Mutating a nanobody against a Halomicrobium cupin protein

The starting design was a 113-residue nanobody modelled against a cupin domain-containing protein from Halomicrobium. All structures and binding effects here are computed estimates that only experiments could confirm.

Target sequence: MSEPLVRSASEIEYETVDAAEGLEKGVLLNEDHGAPNVAIRRFTLAAGGEVPRHTNEIEHEQHVLAGEYTVGIEGEEYEVEAGDSIHVPAGATHWYENDGDERAAFLCAVPTGDDSIELVDDE

Starting nanobody: EVQLVESGGGVVQPGGSLRLSCVASRIRFGNYWMAWYRQTPGNQRDWLATIISRDTGKYADSVKGRFTVSRDNAKNTVYLQMNSLRPEDTALYYCRDEWDSYWGQGTLVTVSS

In silico complex, binder last:
């Protein structure tokens, strides 16, 4: 059983995600912090910022902390705002765009890709 | 913990090509954004390219058309194919996991006669 941990907000280092426009990322909790099965990240998306269309092989569960923006998922667009929750299915093409004049922020929780995922052998 | 190990650096003549590799441990799926950066002494690391999907990359203007990023998820490996190399491409090249902010140790590329 891993040790309990509380990380203060001031411990989080935010870094620019250079393949996107106006996106910064902070790693809140992951395996380095004793969380072997789930990673949580906080993103900020500047006014006018955007994240290009991309896919992930795992699902993302997101919660909007501040501001508003557009999320595209598999050809549909959703306007989201603080308090909203978003399920991005595994394999879905998605993108984000903040056409507003204020910074937005959201949490993203994902399963980690470690060896502990149980696959049923056909053997 | 995640470890990123770059390889494939070396000495090459101007106009030549190199392919860099980055092997990531403990990353089971290839859905993480993986990026390449480079650094010359006394300067900060410069972003070059990020693979953002299985076969889609984003590139800095300085390397568009010359560098190509790709990945082999079965080998948990990301590649940087560098063509038409110039002396100003001489640098220490780093692989990075963009989502969890891990860096590799770097591999040196020297472009000279």
């Amino acid at each position: 059983m891993s040790e309990p941990l509380v990380r203060s907000a001031s411990e989080i280092e935010y870094e620019t995600v250079d393949a996107a426009e106006g996106l910064e990322k902070g790693v809140l909790l992951n395996e380095d912090h004793g969380a072997p099965n789930v990673a949580i990240r906080r993103f900020t998306l500047a006014a006018g910022g955007e994240v290009p269309r991309h896919t992930n092989e795992i699902e993302h569960e997101q919660h909007v902390l501040a501001g508003e923006y557009t999320v595209g998922i598999e050809g549909e667009e959703y306007e989201v705002e603080a308090g909203d929750s978003i399920h991005v299915p595994a394999g879905a093409t998605h993108w984000y765009e903040n056409d507003g004049d204020e910074r937005a922020a959201f949490l993203c929780a994902v399963p980690t890709g470690d060896d502990s995922i149980e696959l049923v052998d056909d053997e | 913990e995640v470890q990123l190990v770059e390889s494939g650096g070396g000495v090459v003549q101007p106009g030549g090509s190199l392919r860099l590799s980055c092997v990531a441990s403990r990353i089971r799926f290839g859905n993480y954004w993986m990026a390449w950066y480079r650094q010359t002494p006394g300067n900060q690391r410069d972003w070059l390219a990020t693979i953002i999907s299985r076969d889609t990359g984003k590139y800095a203007d300085s390397v568009k058309g010359r560098f190509t990023v790709s990945r082999d998820n079965a080998k948990n490996t990301v590649y940087l194919q560098m063509n038409s190399l110039r002396p100003e491409d001489t640098a220490l090249y780093y692989c990075r996991d963009e989502w969890d902010s891990y860096w590799g140790q770097g591999t040196l590329v020297t472009v000279s006669s």

Residues are numbered sequentially along each chain, not by an antibody scheme. In CDR3, the nanobody's W99 lay against target V17, K25, R41 and F43, while its R96 and D100 formed salt bridges with target E15 and R41. CDR1 and CDR2 met the target's V51–I58 stretch, and framework residues Y37 and W47 met the loop carrying target D18. Each round mutated the parent sequence, meaning the best nanobody so far.

Round 1. Y32H, W33H and I52V changed a tyrosine that grazed target R41, a tryptophan resting on target V17, A19, V51, P52 and H54, and an isoleucine against target P52. Predicted binding was reduced, and no reliable pose emerged. Smaller side chains may have left this largely nonpolar patch underfilled, though no single mutation could be blamed.

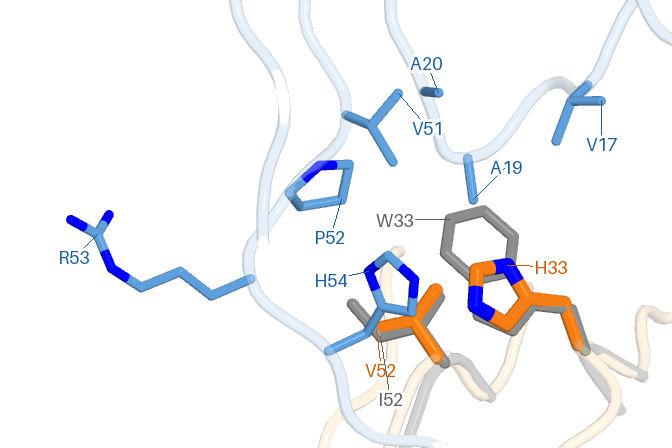
W33H and I52V overlaid on the parent's pose near target V17, A19, P52 and H54, with old side chains gray, new ones orange and target residues blue. Only one of the repeated predictions is pictured each time, with dashes for its possible hydrogen bonds; the description keeps to bonds found in a majority of the models.

Round 2. G30S and Y32L altered residues at the fringes of target E57 and R41, and W33F replaced the broadly packed tryptophan. The trio reduced predicted binding and left the placement uncertain. Phenylalanine is aromatic but covers less surface than tryptophan, which may have mattered, although the other mutations could also have contributed.

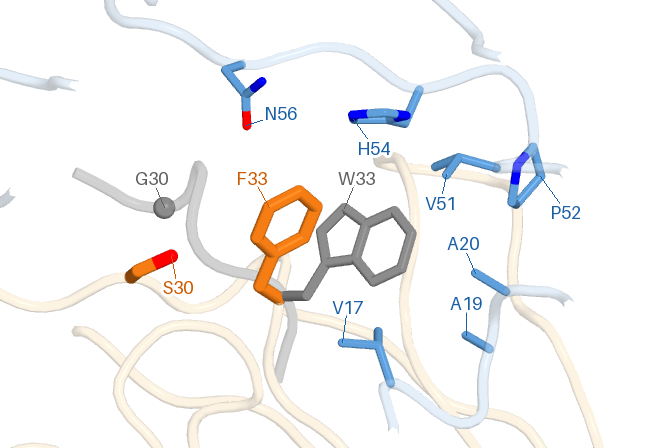
W33F and G30S overlaid on the parent's pose near target V17, V51, H54 and N56.

Round 3. N31R replaced an asparagine against target E57 and I58, while I52N and K58M changed two residues touching target P52, the lysine also reaching target A19. Predicted binding was reduced, with no dependable pose. A bulky arginine or a polar asparagine facing proline might have fitted poorly, but their effects were not separated.

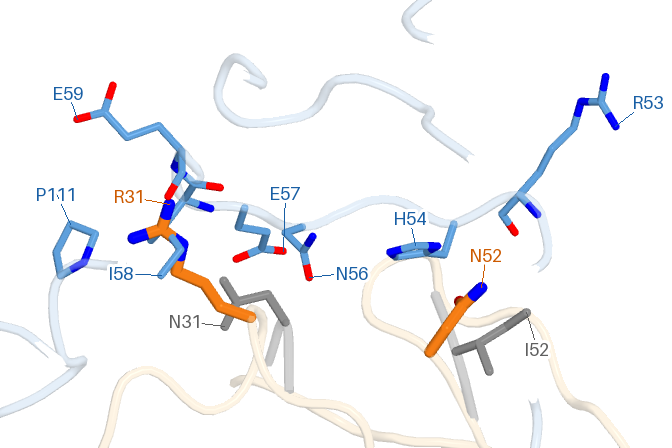
N31R and I52N overlaid on the parent's pose near target H54, E57 and I58.

Round 4. I52L exchanged the isoleucine against target P52 for its isomer. This reduced predicted binding, and the nanobody could not be placed with confidence. Both residues are hydrophobic, so their different branching may have mattered in this parent.

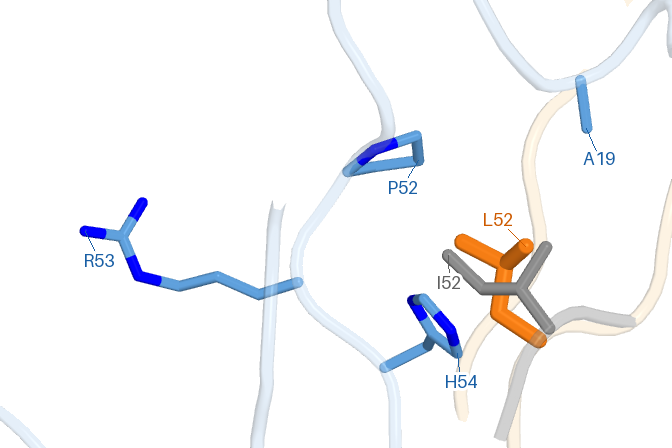
I52L overlaid on the parent's pose near target A19, P52 and H54.

Round 5. R54Y replaced a CDR2 arginine that only brushed target E57. Predicted binding was essentially unchanged, so the parent sequence stayed. The tyrosine found no lasting contact, suggesting that this position contributed little at that stage.

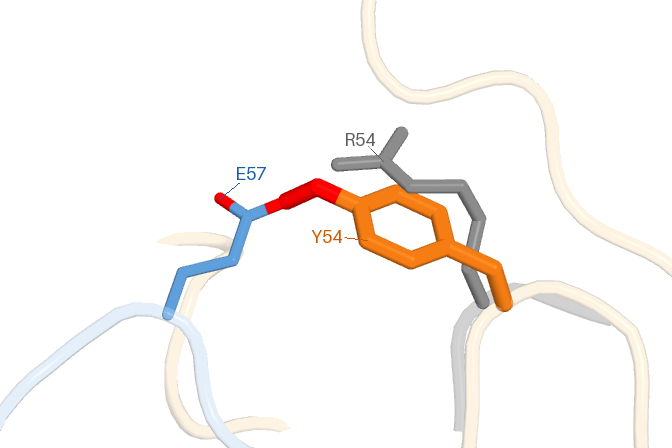
R54Y beside target E57.

Round 6. S53P removed a serine hydrogen-bonded to the backbone of target T55, R54K changed the arginine near target E57, and D100F removed the aspartate paired with target R41. Together they reduced predicted binding and gave no trustworthy pose. Proline and phenylalanine cannot reproduce those polar interactions, and either loss could have been responsible.

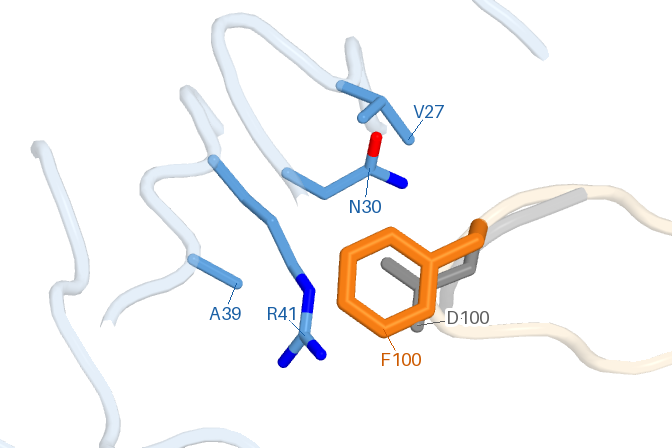
D100F overlaid on the parent's pose near target V27, N30 and R41.

Round 7. I52L, at the contact with target P52, was combined with S53D, at the hydrogen bond to target T55. Predicted binding improved, and this variant became the parent sequence. Both contacts persisted, while nanobody E98 settled against target V17 and was no longer close to the like-charged target D18. Since I52L alone had been unfavorable, the gain apparently depended on D53, by itself or together with the leucine.

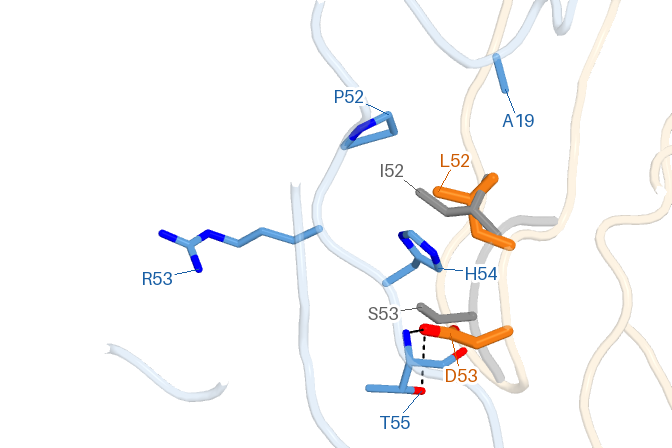
I52L and S53D beside target P52, H54 and T55.

Round 8. I27L changed a CDR1 isoleucine in marginal contact with target I117. A large improvement in predicted binding followed, and the mutation was carried forward. Leucine packed against target G113 and D114. Nanobody W99 gained a backbone hydrogen bond to target K25, though nanobody W33 lost contact with target P52. The benefit may have come partly from a small resettling of the whole interface.

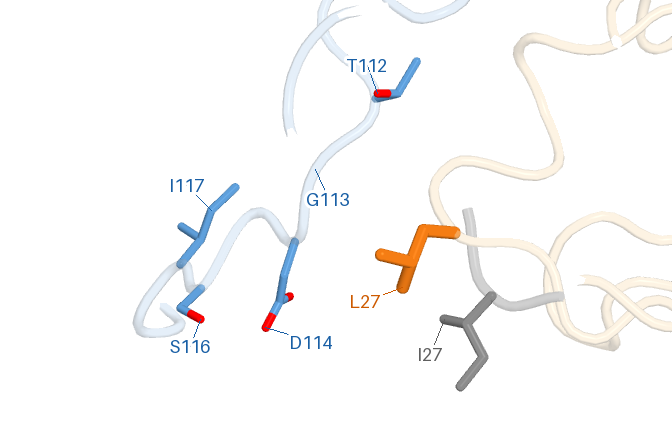
I27L beside target G113, D114 and I117.

Round 9. E98W replaced the glutamate that lay against target V17 and bonded through its backbone to target K25. Predicted binding was sharply reduced, and no convincing pose remained. A second tryptophan next to the nanobody's W99 may have been too bulky to let CDR3 sit against this strand.

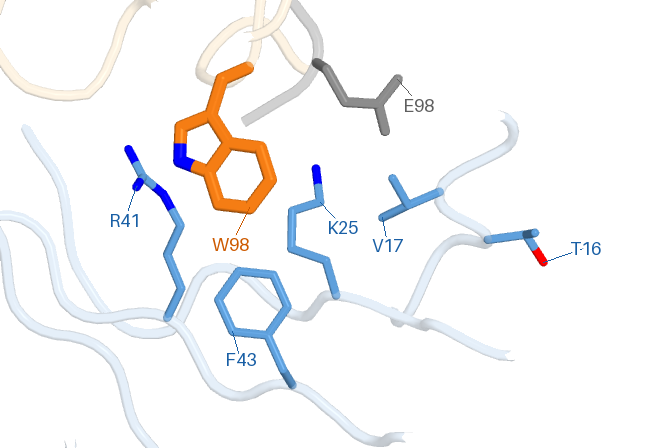
E98W overlaid on the parent's pose near target V17, K25, R41 and F43.

Round 10. S101N lengthened a serine that hydrogen-bonded to target E15 and K25. The result was reduced predicted binding. Asparagine kept the bond to K25 but merely touched E15, so the short hydroxyl seemed better spaced to serve both partners.

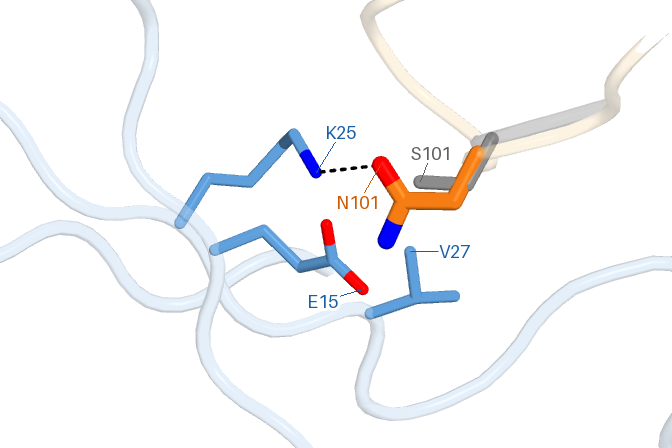
S101N beside target E15, K25 and V27.

Round 11. L52G removed the side chain that in this parent rested on target P52 and H54. Predicted binding was greatly reduced, without a reliable pose. Glycine probably left a gap against those two rings and may also have loosened CDR2.

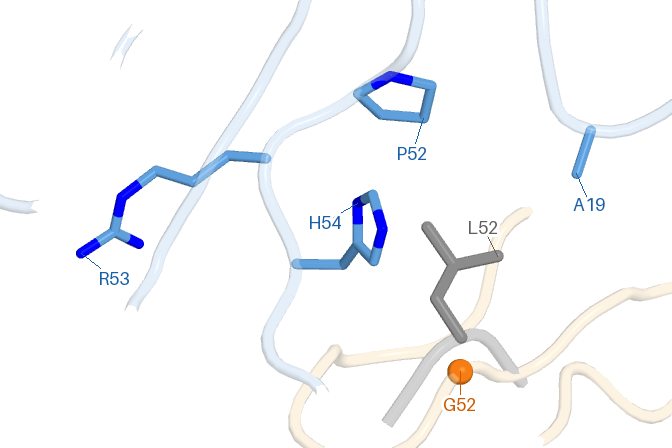
L52G overlaid on the parent's pose near target P52 and H54.

Round 12. D53P and D100I replaced two aspartates. The first touched target H54 and bonded to the backbone of target T55, and the second bonded to target N30 and paired with target R41. Predicted binding was strongly reduced and the placement became uncertain. As in round 6, both positions lost their polar groups at once, so the likely cost could not be divided between them.

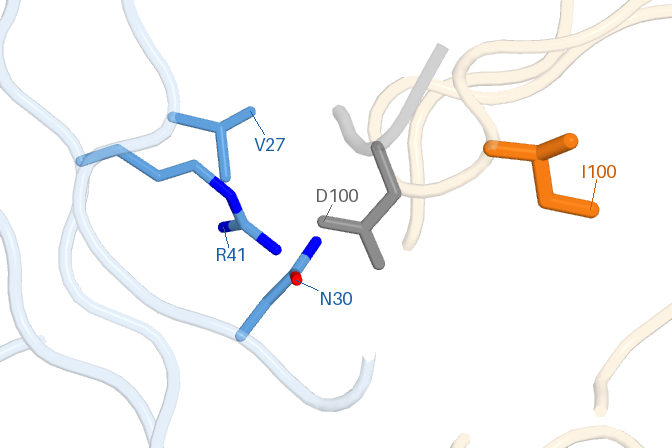
D100I overlaid on the parent's pose near target V27, N30 and R41.

Round 13. G30H added a side chain to a glycine that had scarcely reached target E57. It reduced predicted binding by a wide margin. Histidine packed against E57 and hydrogen-bonded to it, but nanobody R28 lost its packing on target D115, and nanobody N31 lost its packing on E57 and its bond to the backbone of target I58. The new contact apparently came at the price of disturbing CDR1.

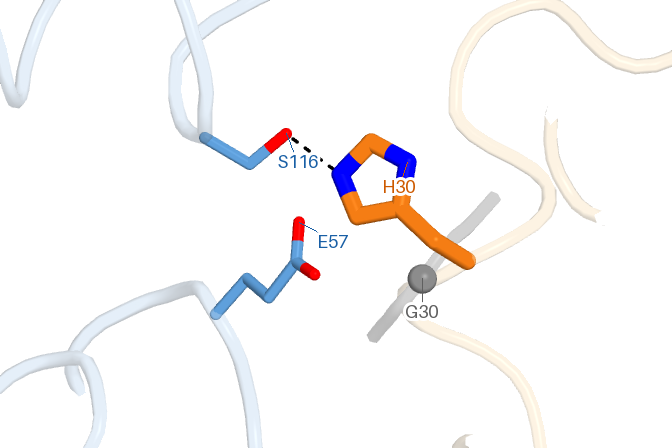
G30H beside target E57 and S116.

Round 14. L27I reverted the leucine against target G113 and D114, N31S shortened an asparagine bonded to the backbone of target E57 and I58, and K58V replaced the lysine against target A19 and P52. Predicted binding improved, and all three entered the parent sequence. Nanobody I27 kept the contact with G113, S31 touched I58 and bonded through its backbone to target N56, and V58 stayed on A19. Valine plausibly suited that small nonpolar partner, but the contacts did not clearly explain the gain, and no mutation could be credited alone.

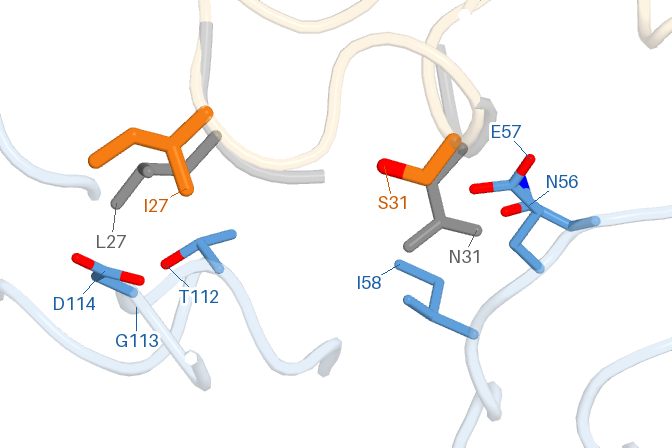
N31S and L27I beside target N56, I58, G113 and D114.

Round 15. D53T replaced the aspartate that now hydrogen-bonded to both the backbone and the side chain of target T55. Predicted binding was much reduced. Threonine kept both bonds and added packing on target T55 and N56, while nanobody R54 also bonded to T55. However, nanobody E98 left target V17 and again approached target D18. This reversed the shift seen in round 7, suggesting that D53 helped set the nanobody's overall position.

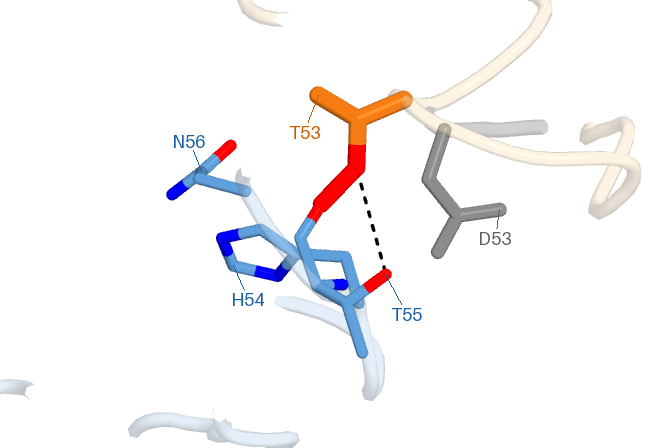
D53T beside target H54, T55 and N56.

Round 16. T50D changed a CDR2 threonine resting on target A19. A steep reduction in predicted binding resulted, with no credible pose. The mutation probably pressed a negative charge against a methyl group, close to the already acidic target D18.

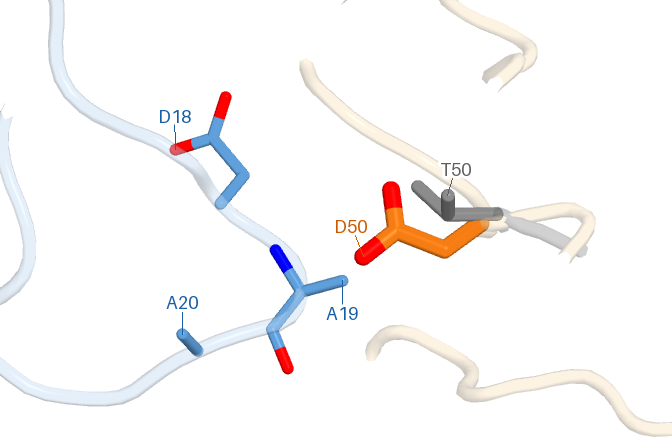
T50D overlaid on the parent's pose near target D18, A19 and A20.

The best design overall came from round 14 and differed from the start by N31S, I52L, S53D and K58V. Its predicted binding was greatly improved over the starting design, and its interface was modelled with confidence.

Final nanobody: EVQLVESGGGVVQPGGSLRLSCVASRIRFGSYWMAWYRQTPGNQRDWLATILDRDTGVYADSVKGRFTVSRDNAKNTVYLQMNSLRPEDTALYYCRDEWDSYWGQGTLVTVSS

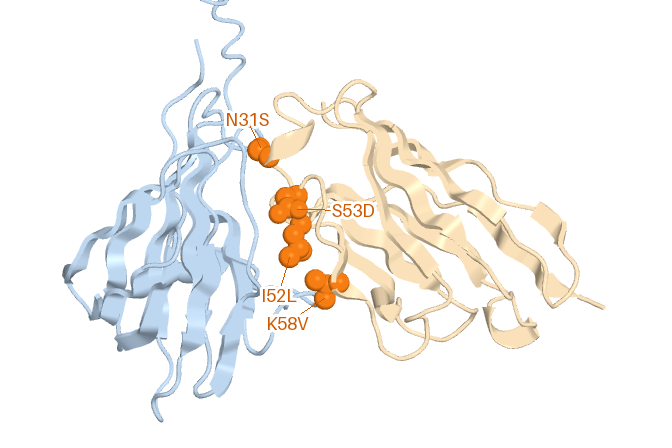
The final complex, with the target pale blue, the nanobody pale orange and side chains that differ from the start as orange spheres.

Against this target, the predictions favor a nonpolar core edged by well-spaced polar groups. In the final model, the nanobody's W33 and W99 covered the surface around target V17, V51 and F43, although W99 was never varied and W33 only alongside other mutations. Nanobody position 52 favored a hydrophobic side chain against target P52 and H54, with leucine succeeding when aspartate at 53 faced target T55. Uncharged nanobody W47, T50 and V58 surrounded target A19.

On the polar side, the predictions favor a short hydroxyl at nanobody position 101 between target E15 and K25, and are consistent with keeping nanobody D100 against target R41. Nanobody R26, R28, R54 and R96 paired with target E31, D115, E57 and E15, respectively, though R54 had been replaceable in the starting design. Leucine or isoleucine at nanobody position 27 could reach target G113.

The predictions disfavor bulk at nanobody positions 30 and 98, a negative charge at 50, glycine at 52, and removing the polar groups at 53 and 100 together. They also favor judging a mutation by the whole interface, since added local contacts twice accompanied a large loss in predicted binding.